Designing a minibinder against Ideonella CheW

Target, the chemotaxis protein CheW from Ideonella: MSLHASSAPHAPPHGALAPLPGNADTGAAGLRQFLRFALGEVSYAVPIDLVREILEVPPTTAMPMMPSFVRGVMNLRGAVVPVIDLAARLGLPNTPLARRTAVVVVEVPQPPGDEGGNRADAQVLGVLVDAVHEVLETPEALIEPPPALGTRIAPRFIAGITRARGQFVTIVDLGQSLDSEELARMIAVELQD

Starting binder, 63 residues: DEEEEFLKLFKLFMDWLIKIFKKLLKELKKDKDDDIDEEDIEEEAKKMAEKMYKKFKKKMEEQ

Predicted structure:
């Protein structure tokens, strides 16, 4: 355990077996904020700074010939916003339309590249969720990496795992889950004759 | 009427299709070490979106 050069000294290690570091440490660790929501009966989350707004499910038009996770499109103040069934995209059962069902309008991160790595390349999508719960605040140090196996969704879609109210919360990697190139490949299959 | 509403909604959807098809086409050209011409990619993405629209419209007419 390294020392905090600019803060109070820490306890020296004990002899044969150093205790696990369990003390609160506010050094480099920051607080992260997420929107916590439900897919089915399980808690998920996304970084709050990717959330533009939360809507009741608006009128949407079904788009035949699209992959099943493309639930439809909506008109948001004159701009088209596709509505993605996030559960279906992640390989979970489709989201039913019920009283608490909501659309979370998100900015999907884009990797750096020739098209840039700035906000101008961000894609805006609506993601359908079973319910929106709360804004969750958690220390970065308490966010665990995704396990390699045994997850409900593929580990590549998981940015991390944390806890809220005694339950595990899966932080979804929206860039991986809603990658524009991968979505385009899946949609382009329907152009084959 | 229903036809006007459909065209309005699909026109809004076309912008999204073109955007994601452009990303796909650029990645495919990088894989082949082809030169990337933004105007050519935009035109090809528009053709892909129009093809999707035609298939979609035909499917709706066939019920």
């Amino acid at each position: 355990m390294s020392l905090h050069a600019s803060s109070a000294p820490h306890a020296p290690p004990h002899g044969a077996l150093a205790p696990l570091p369990g003390n609160a440490d506010t050094g480099a660790a920051g607080l992260r904020q997420f929107l916590r929501f439900a897919l089915g009966e399980v808690s998920y989350a996304v970084p709050i700074d990717l959330v533009r707004e939360i809507l009741e499910v608006p009128p949407t038009t079904a788009m035949p010939m699209m992959p099943s996770f493309v639930r439809g499109v909506m008109n948001l103040r004159g701009a088209v916003v596709p509505v993605i069934d996030l559960a279906a995209r992640l390989g979970l059962p489709n989201t039913p339309l019920a009283r608490r069902t909501a659309v979370v309008v998100v900015e999907v991160p884009q990797p750096p590249g020739d098209e840039g790595g700035n906000r101008a390349d961000a894609q805006v999508l609506g993601v359908l969720v079973d319910a929106v719960h709360e804004v969750l605040e958690t220390p970065e140090a308490l966010i665990e990496p995704p396990p390699a196996l045994g997850t409900r969704i593929a580990p590549r879609f998981i940015a991390g795992i944390t806890r809220a109210r005694g339950q595990f919360v899966t932080i979804v990697d929206l860039g991986q889950s809603l990658d524009s190139e991968e979505l385009a490949r899946m949609i382009a299959v329907e152009l084959q004759d | 009427d229903e036809e006007e509403e459909f065209l309005k909604l699909f026109k809004l959807f076309m912008d999204w299709l073109i955007k994601i098809f452009k990303k796909l086409l650029k990645e495919l050209k990088k894989d082949k070490d082809d030169d990337i011409d933004e105007e050519d990619i935009e035109e090809e993405a528009k053709k892909m979106a129009e093809k999707m629209y035609k298939k979609f419209k035909k499917k709706m007419e066939e019920q």

The site on CheW combined a methionine-rich loop (T61 to M66), strand residues including V73, V80, P82 and Q123, and a helical stretch from S180 to L191. The binder met it with two helices. Helix 1 reached from the loop across the strands to the helical stretch, while helix 2 lay against the loop and the region around target L191.

All structures and binding outcomes here were computed, and none was measured. Mutations always refer to the binder, and each variant was compared with the baseline, the best design up to that point.

Variant 1. With K23->Q/E27->R in the binder, the complex was predicted to be more stable. In helix 1, E27 had sat against the like-charged target E181, whereas R27 formed a salt bridge with it, plausibly turning repulsion into attraction. Q23 exchanged the lysine's hydrogen bond to target Q110 for bonds to S180 and the D121 backbone. Either mutation could have contributed, and the pair became the baseline.

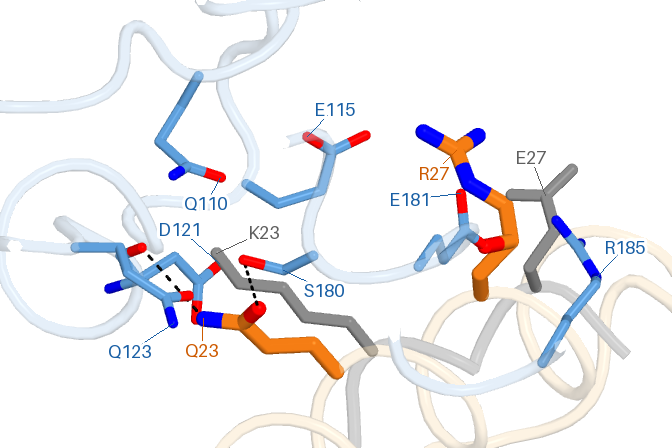
K23->Q/E27->R near target Q110, D121, S180 and E181, with old side chains gray, new ones orange and target residues blue. Dashes in these pictures mark polar contacts in a single prediction; some don't hold up in repeat predictions, and the text doesn't count them.

Variant 2. For F56->I/K59->H, modelled binding improved. Both positions lay in helix 2, facing the target's methionine-rich loop. F56 had rested on P64, while I56 met M65 and M66; H59 kept the lysine's contact with M65 and added P64. A compact aliphatic group may have nested well between the flexible methionines, though its share was not isolated. Both mutations were kept.

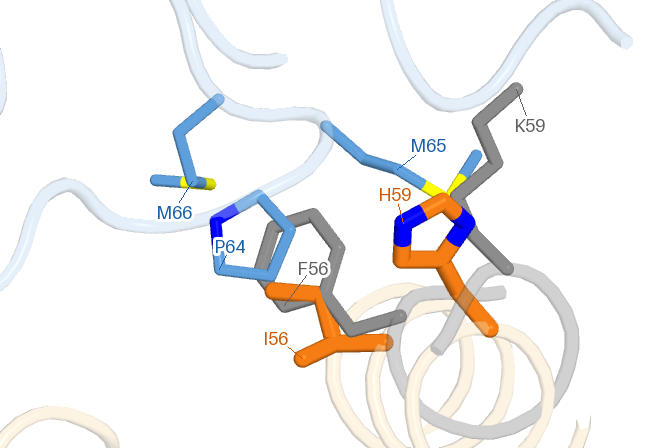
F56->I/K59->H beside target P64, M65 and M66.

Variant 3. The predicted outcome of F13->M/R27->Y was a large loss of binding, and the binder could not be placed reliably. F13, in helix 1, had filled a hydrophobic patch formed by target M63, M66, V70, V73 and P82. Methionine lacks that broad, rigid ring, and tyrosine removed the positive charge beside target E181. Either could have been costly, and the baseline stood.

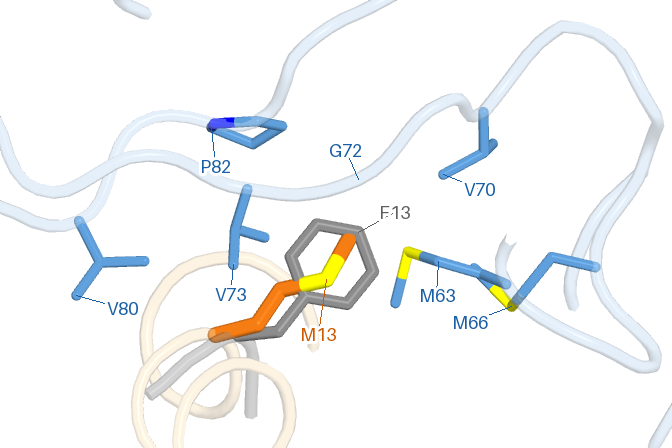
F13->M among target M63, M66, V70, V73 and P82.

Variant 4. When I20->Y/K26->Q was made, computed recognition of the target deteriorated sharply. I20, in helix 1, had lain against target S180 and A184, and Y20 additionally reached Q123 and L183. Neither residue at binder position 26 held a lasting contact. The wider contact did not explain the loss, although a bulky ring may have fitted poorly so close to the target helix. The pair was dropped.

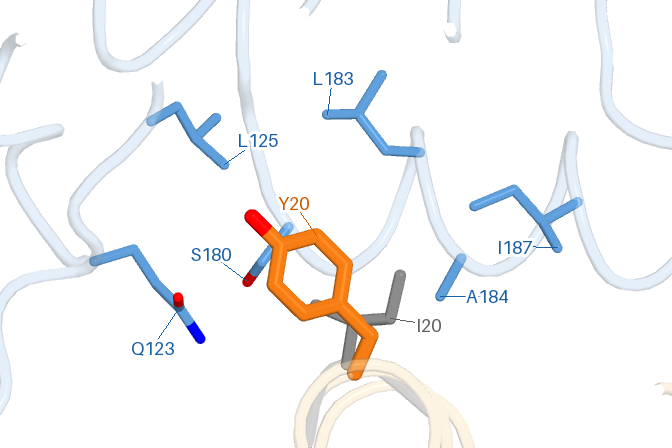
I20->Y near target Q123, S180, L183 and A184.

Variant 5. Once the binder acquired F6->Y/I20->F, the complex was expected to be far less stable, and no dependable binding arrangement emerged. F6, early in helix 1, had covered target T61, M63 and P64, where an added hydroxyl might have been hard to accommodate. A second aromatic at position 20 again suggested crowding near target A184, without proving it. Neither mutation was retained.

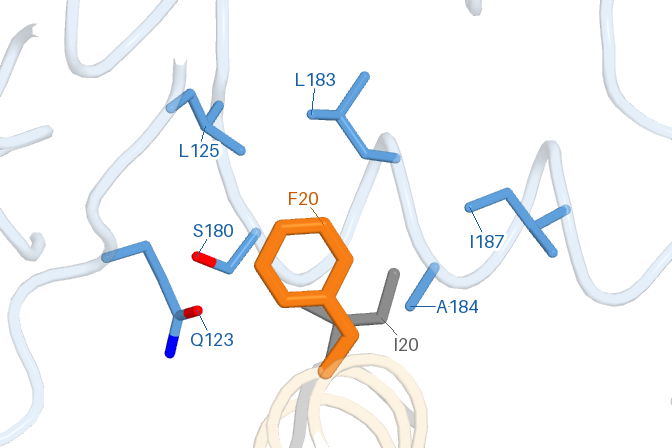
I20->F near target S180, L183, A184 and I187.

Variant 6. For W16->F/K19->N, predicted binding improved. In helix 1, W16 had contacted target P82, L125, L183 and I187 and hydrogen-bonded to Q123. The smaller F16 sat against P82, Q123 and L125, while N19 supplied a hydrogen bond to Q123, which K19 had only grazed. Binder L9 and F13 gained contact with target V80, so the helix may have settled better, despite losses at binder Q23 and M52. This became the baseline.

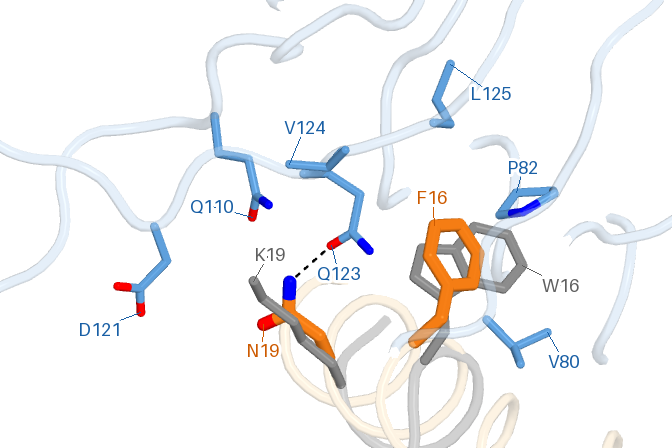
W16->F/K19->N beside target P82, Q123 and L125.

Variant 7. The computed result of F21->V/K55->M was a large loss of binding, with no trustworthy model of the complex. F21, in helix 1, had covered target A184 and I187, which a short valine might not reach. K55, in helix 2, had lain along target M65 and hydrogen-bonded to the E190 backbone, a bond methionine's side chain cannot donate. The baseline was unchanged.

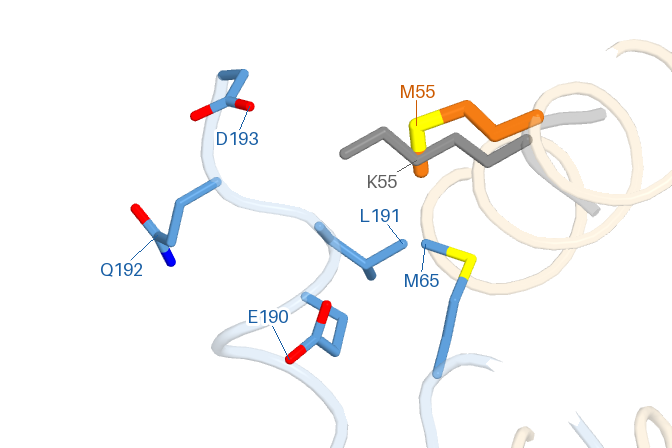
K55->M, laid onto the earlier design's pose, near target M65, E190 and L191.

Variant 8. With L17->Q/K55->L, modelled recognition deteriorated severely, and the binder's position became uncertain. L17, in helix 1, had touched target I187, so glutamine put a polar amide at a hydrophobic contact. Leucine at 55 kept nonpolar bulk but lacked the amine for the target's E190 backbone. The two effects could not be separated, and both mutations were discarded.

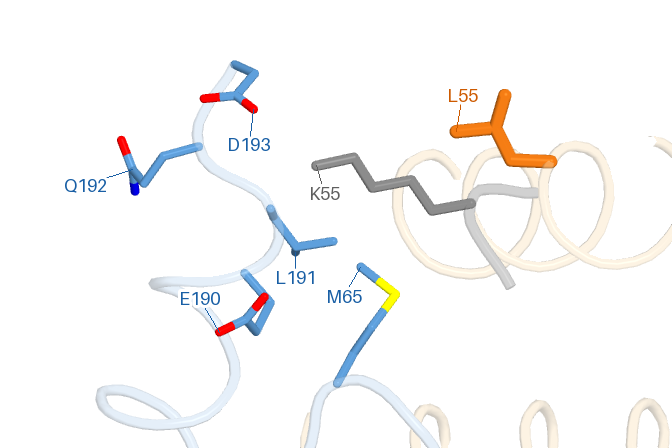
K55->L, laid onto the earlier design's pose, near target M65, E190 and L191.

Variant 9. A binder carrying L12->I/R27->K was predicted to form a much less stable complex. I12, in helix 1, still touched target V80, and K27 still touched E181, but the salt bridge disappeared. Binder F13 also lost target V80 and I20 lost Q123, although M52 gained contacts. Arginine's reach may have mattered, or the β-branched isoleucine may have shifted the helix. The baseline stood.

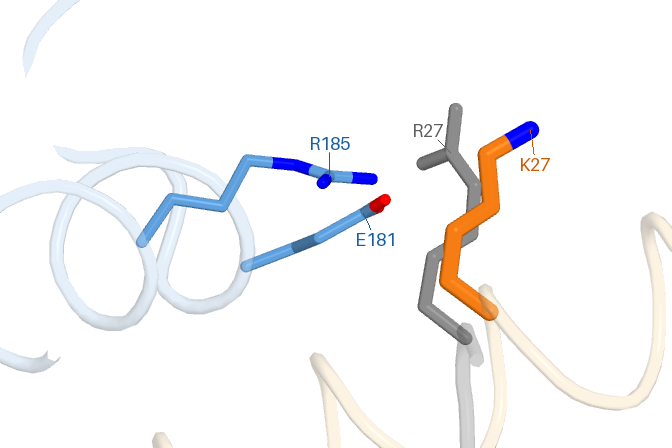
R27->K beside target E181 and R185.

Variant 10. For N19->K/Q23->R, expected binding deteriorated. K19 touched target Q123 without the asparagine's hydrogen bond. Q23 had by then only brushed the target, whereas R23 contacted Q110 and hydrogen-bonded to S180 and the D121 backbone. Binder I20, however, lost target Q123 and L183. New polar bonds at the edge apparently did not offset these losses, and the pair was dropped.

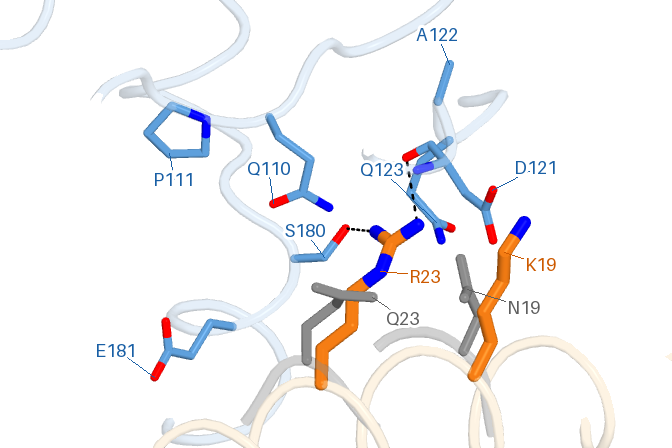
N19->K/Q23->R near target Q110, D121, Q123 and S180.

Variant 11. The modelled outcome of F6->L/F13->Y was a large loss of binding, leaving no reliable placement. Leucine shrank the side chain that had covered target T61, M63 and P64. Tyrosine brought a hydroxyl to the patch of target M63, M66, V73, V80 and P82, where burial without a hydrogen-bond partner would probably be costly. Neither was kept.

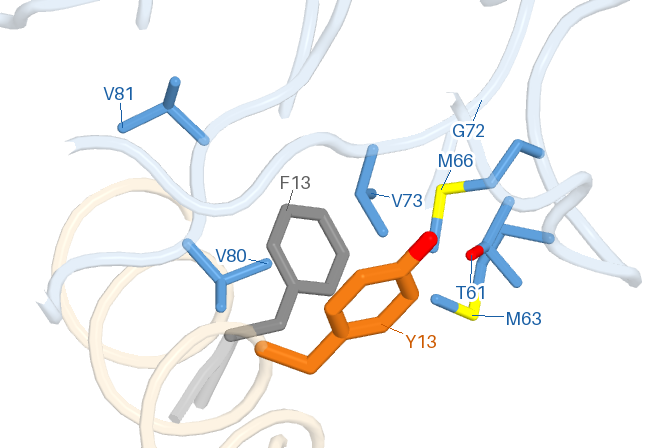
F13->Y, laid onto the earlier design's pose, among target M63, M66, V73 and V80.

Variant 12. When F6->L/K55->A was made, predicted recognition deteriorated. L6 merely grazed target T61, giving up M63 and P64. A55 kept target M65 but lost the E190 backbone bond, and binder M48 and K51 let go of target L191. The baseline stood. Because this variant shared F6->L with the previous one yet suffered less, F13->Y appeared more damaging than K55->A.

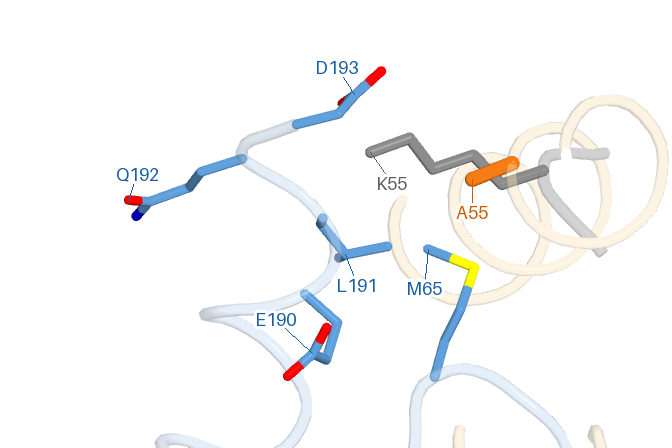
K55->A near target M65, E190 and L191.

Variant 13. With F21->N/L24->F in the binder, the complex was computed to be far less stable and had no well-defined arrangement. Asparagine replaced the ring over target A184 and I187 with a small polar group. L24, one turn along helix 1, had fitted against target A184 and R185, where phenylalanine may have been too large. Both mutations were discarded.

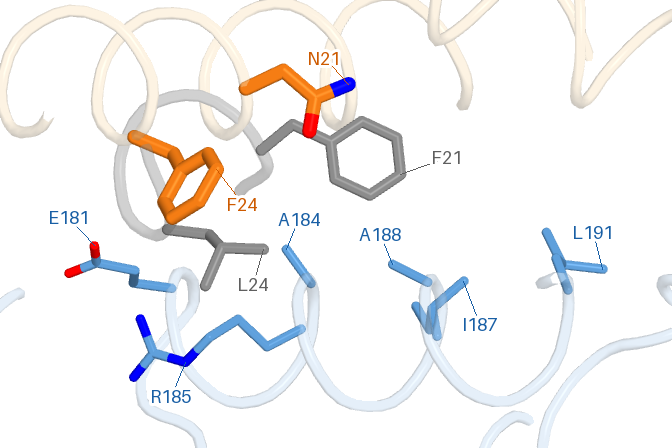
F21->N/L24->F along target A184, R185 and I187.

Variant 14. For F13->Y/F21->L, predicted binding deteriorated sharply, again without a credible placement. The hydroxyl returned to the hydrophobic patch around target M66 and V73, while leucine offered less surface to A184 and I187. Since F13->Y had already accompanied a large loss, this variant said little about leucine at 21 by itself. The baseline was unchanged.

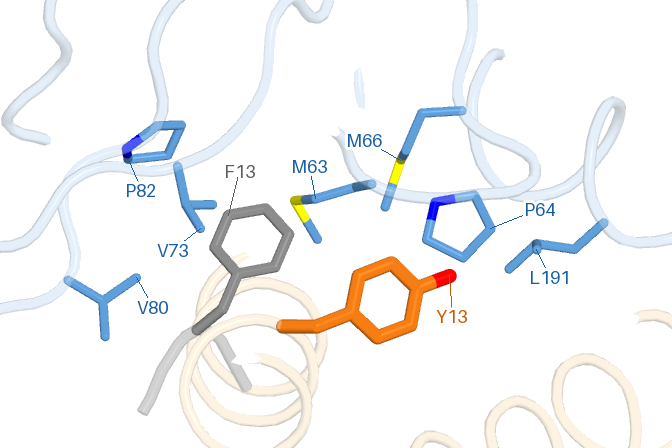
F13->Y among target M63, M66, V73, V80 and P82.

Variant 15. The computed outcome of L9->I/K26->R was a gain in binding. In helix 1, I9 kept the leucine's contacts with target T61 and V80 but lost V73, and R26, like K26, had no persistent partner. Elsewhere, binder M52 regained target M66 and K55 hydrogen-bonded to the L191 backbone, while L17 and M48 lost contacts. The mutated residues' own contacts did not explain the gain; a small repositioning may have. The pair became the baseline.

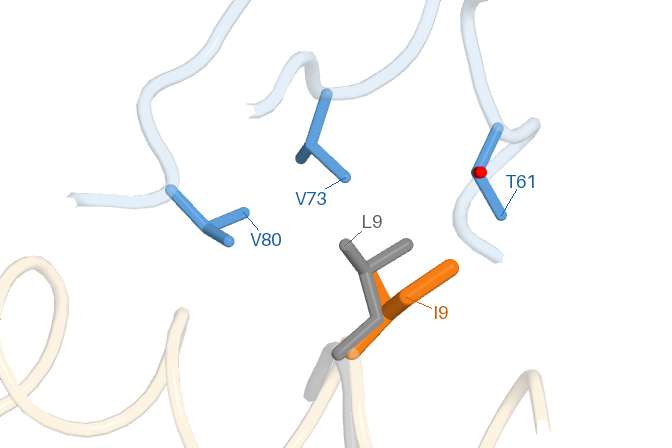
L9->I beside target T61, V73 and V80.

Variant 16. When F6->A/L24->A was made, expected recognition deteriorated greatly. A6 no longer held the target loop, and A24 touched target E181 instead of A184 and R185. Binder I9 lost target V80, and F16 and I20 lost L183. New polar links, from binder Q23 to target S180 and R27 to D179, apparently could not replace the hydrophobic contact. The pair was dropped.

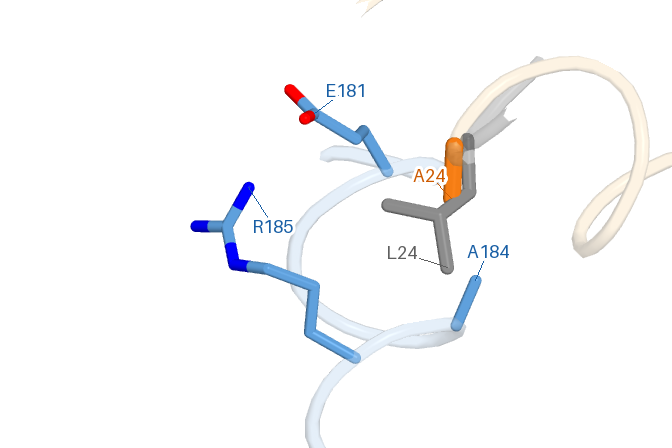
L24->A beside target E181, A184 and R185.

The best design overall was variant 15, predicted to bind far better than the start, with a confidently modelled interface. It carried L9->I/W16->F/K19->N/K23->Q/K26->R/E27->R/F56->I/K59->H.

Final binder: DEEEEFLKIFKLFMDFLINIFKQLLRRLKKDKDDDIDEEDIEEEAKKMAEKMYKKIKKHMEEQ

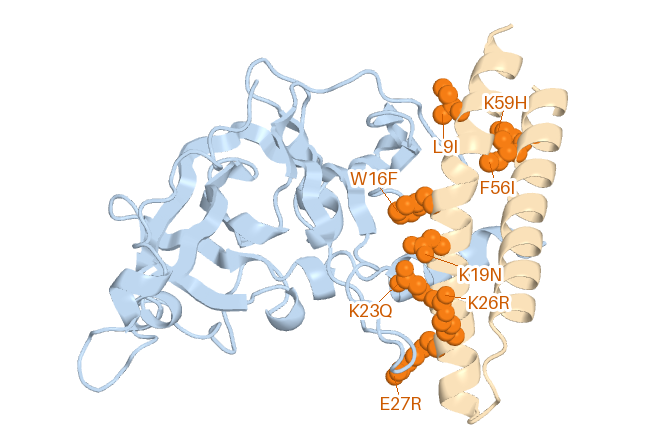
The final complex, with the target pale blue, the binder pale orange and side chains that differ from the start as orange spheres.

Because mutations came in pairs, the preferences at single positions remained inferences. The predictions favored a continuous hydrophobic face on binder helix 1: phenylalanines at 6, 10 and 13 against the target's M63 region, with F13 extending to V73, V80 and P82, and at 16 and 21 against P82 and I187, respectively. Medium aliphatic residues suited the spaces alongside, with I9 and L12 over target V80, and I20 and L24 over A184.

On helix 2, they favored M52 and I56 against the target loop, and lysines at 51 and 55 bonding to the target backbone around L191, with K55 also pairing with D193. Neutral amides suited binder positions 19 and 23, and arginine suited 27 near target E181, although none of these held a polar bond in the final model.

The changes to avoid, according to the predictions, were tyrosine at binder positions 6 or 13, aromatic bulk at 20 or 24, smaller residues at 6, 21 or 24, polar residues at 17 or 21, and loss of the amine at 55. Added polar bonds at the rim did not rescue designs whose hydrophobic contacts had loosened.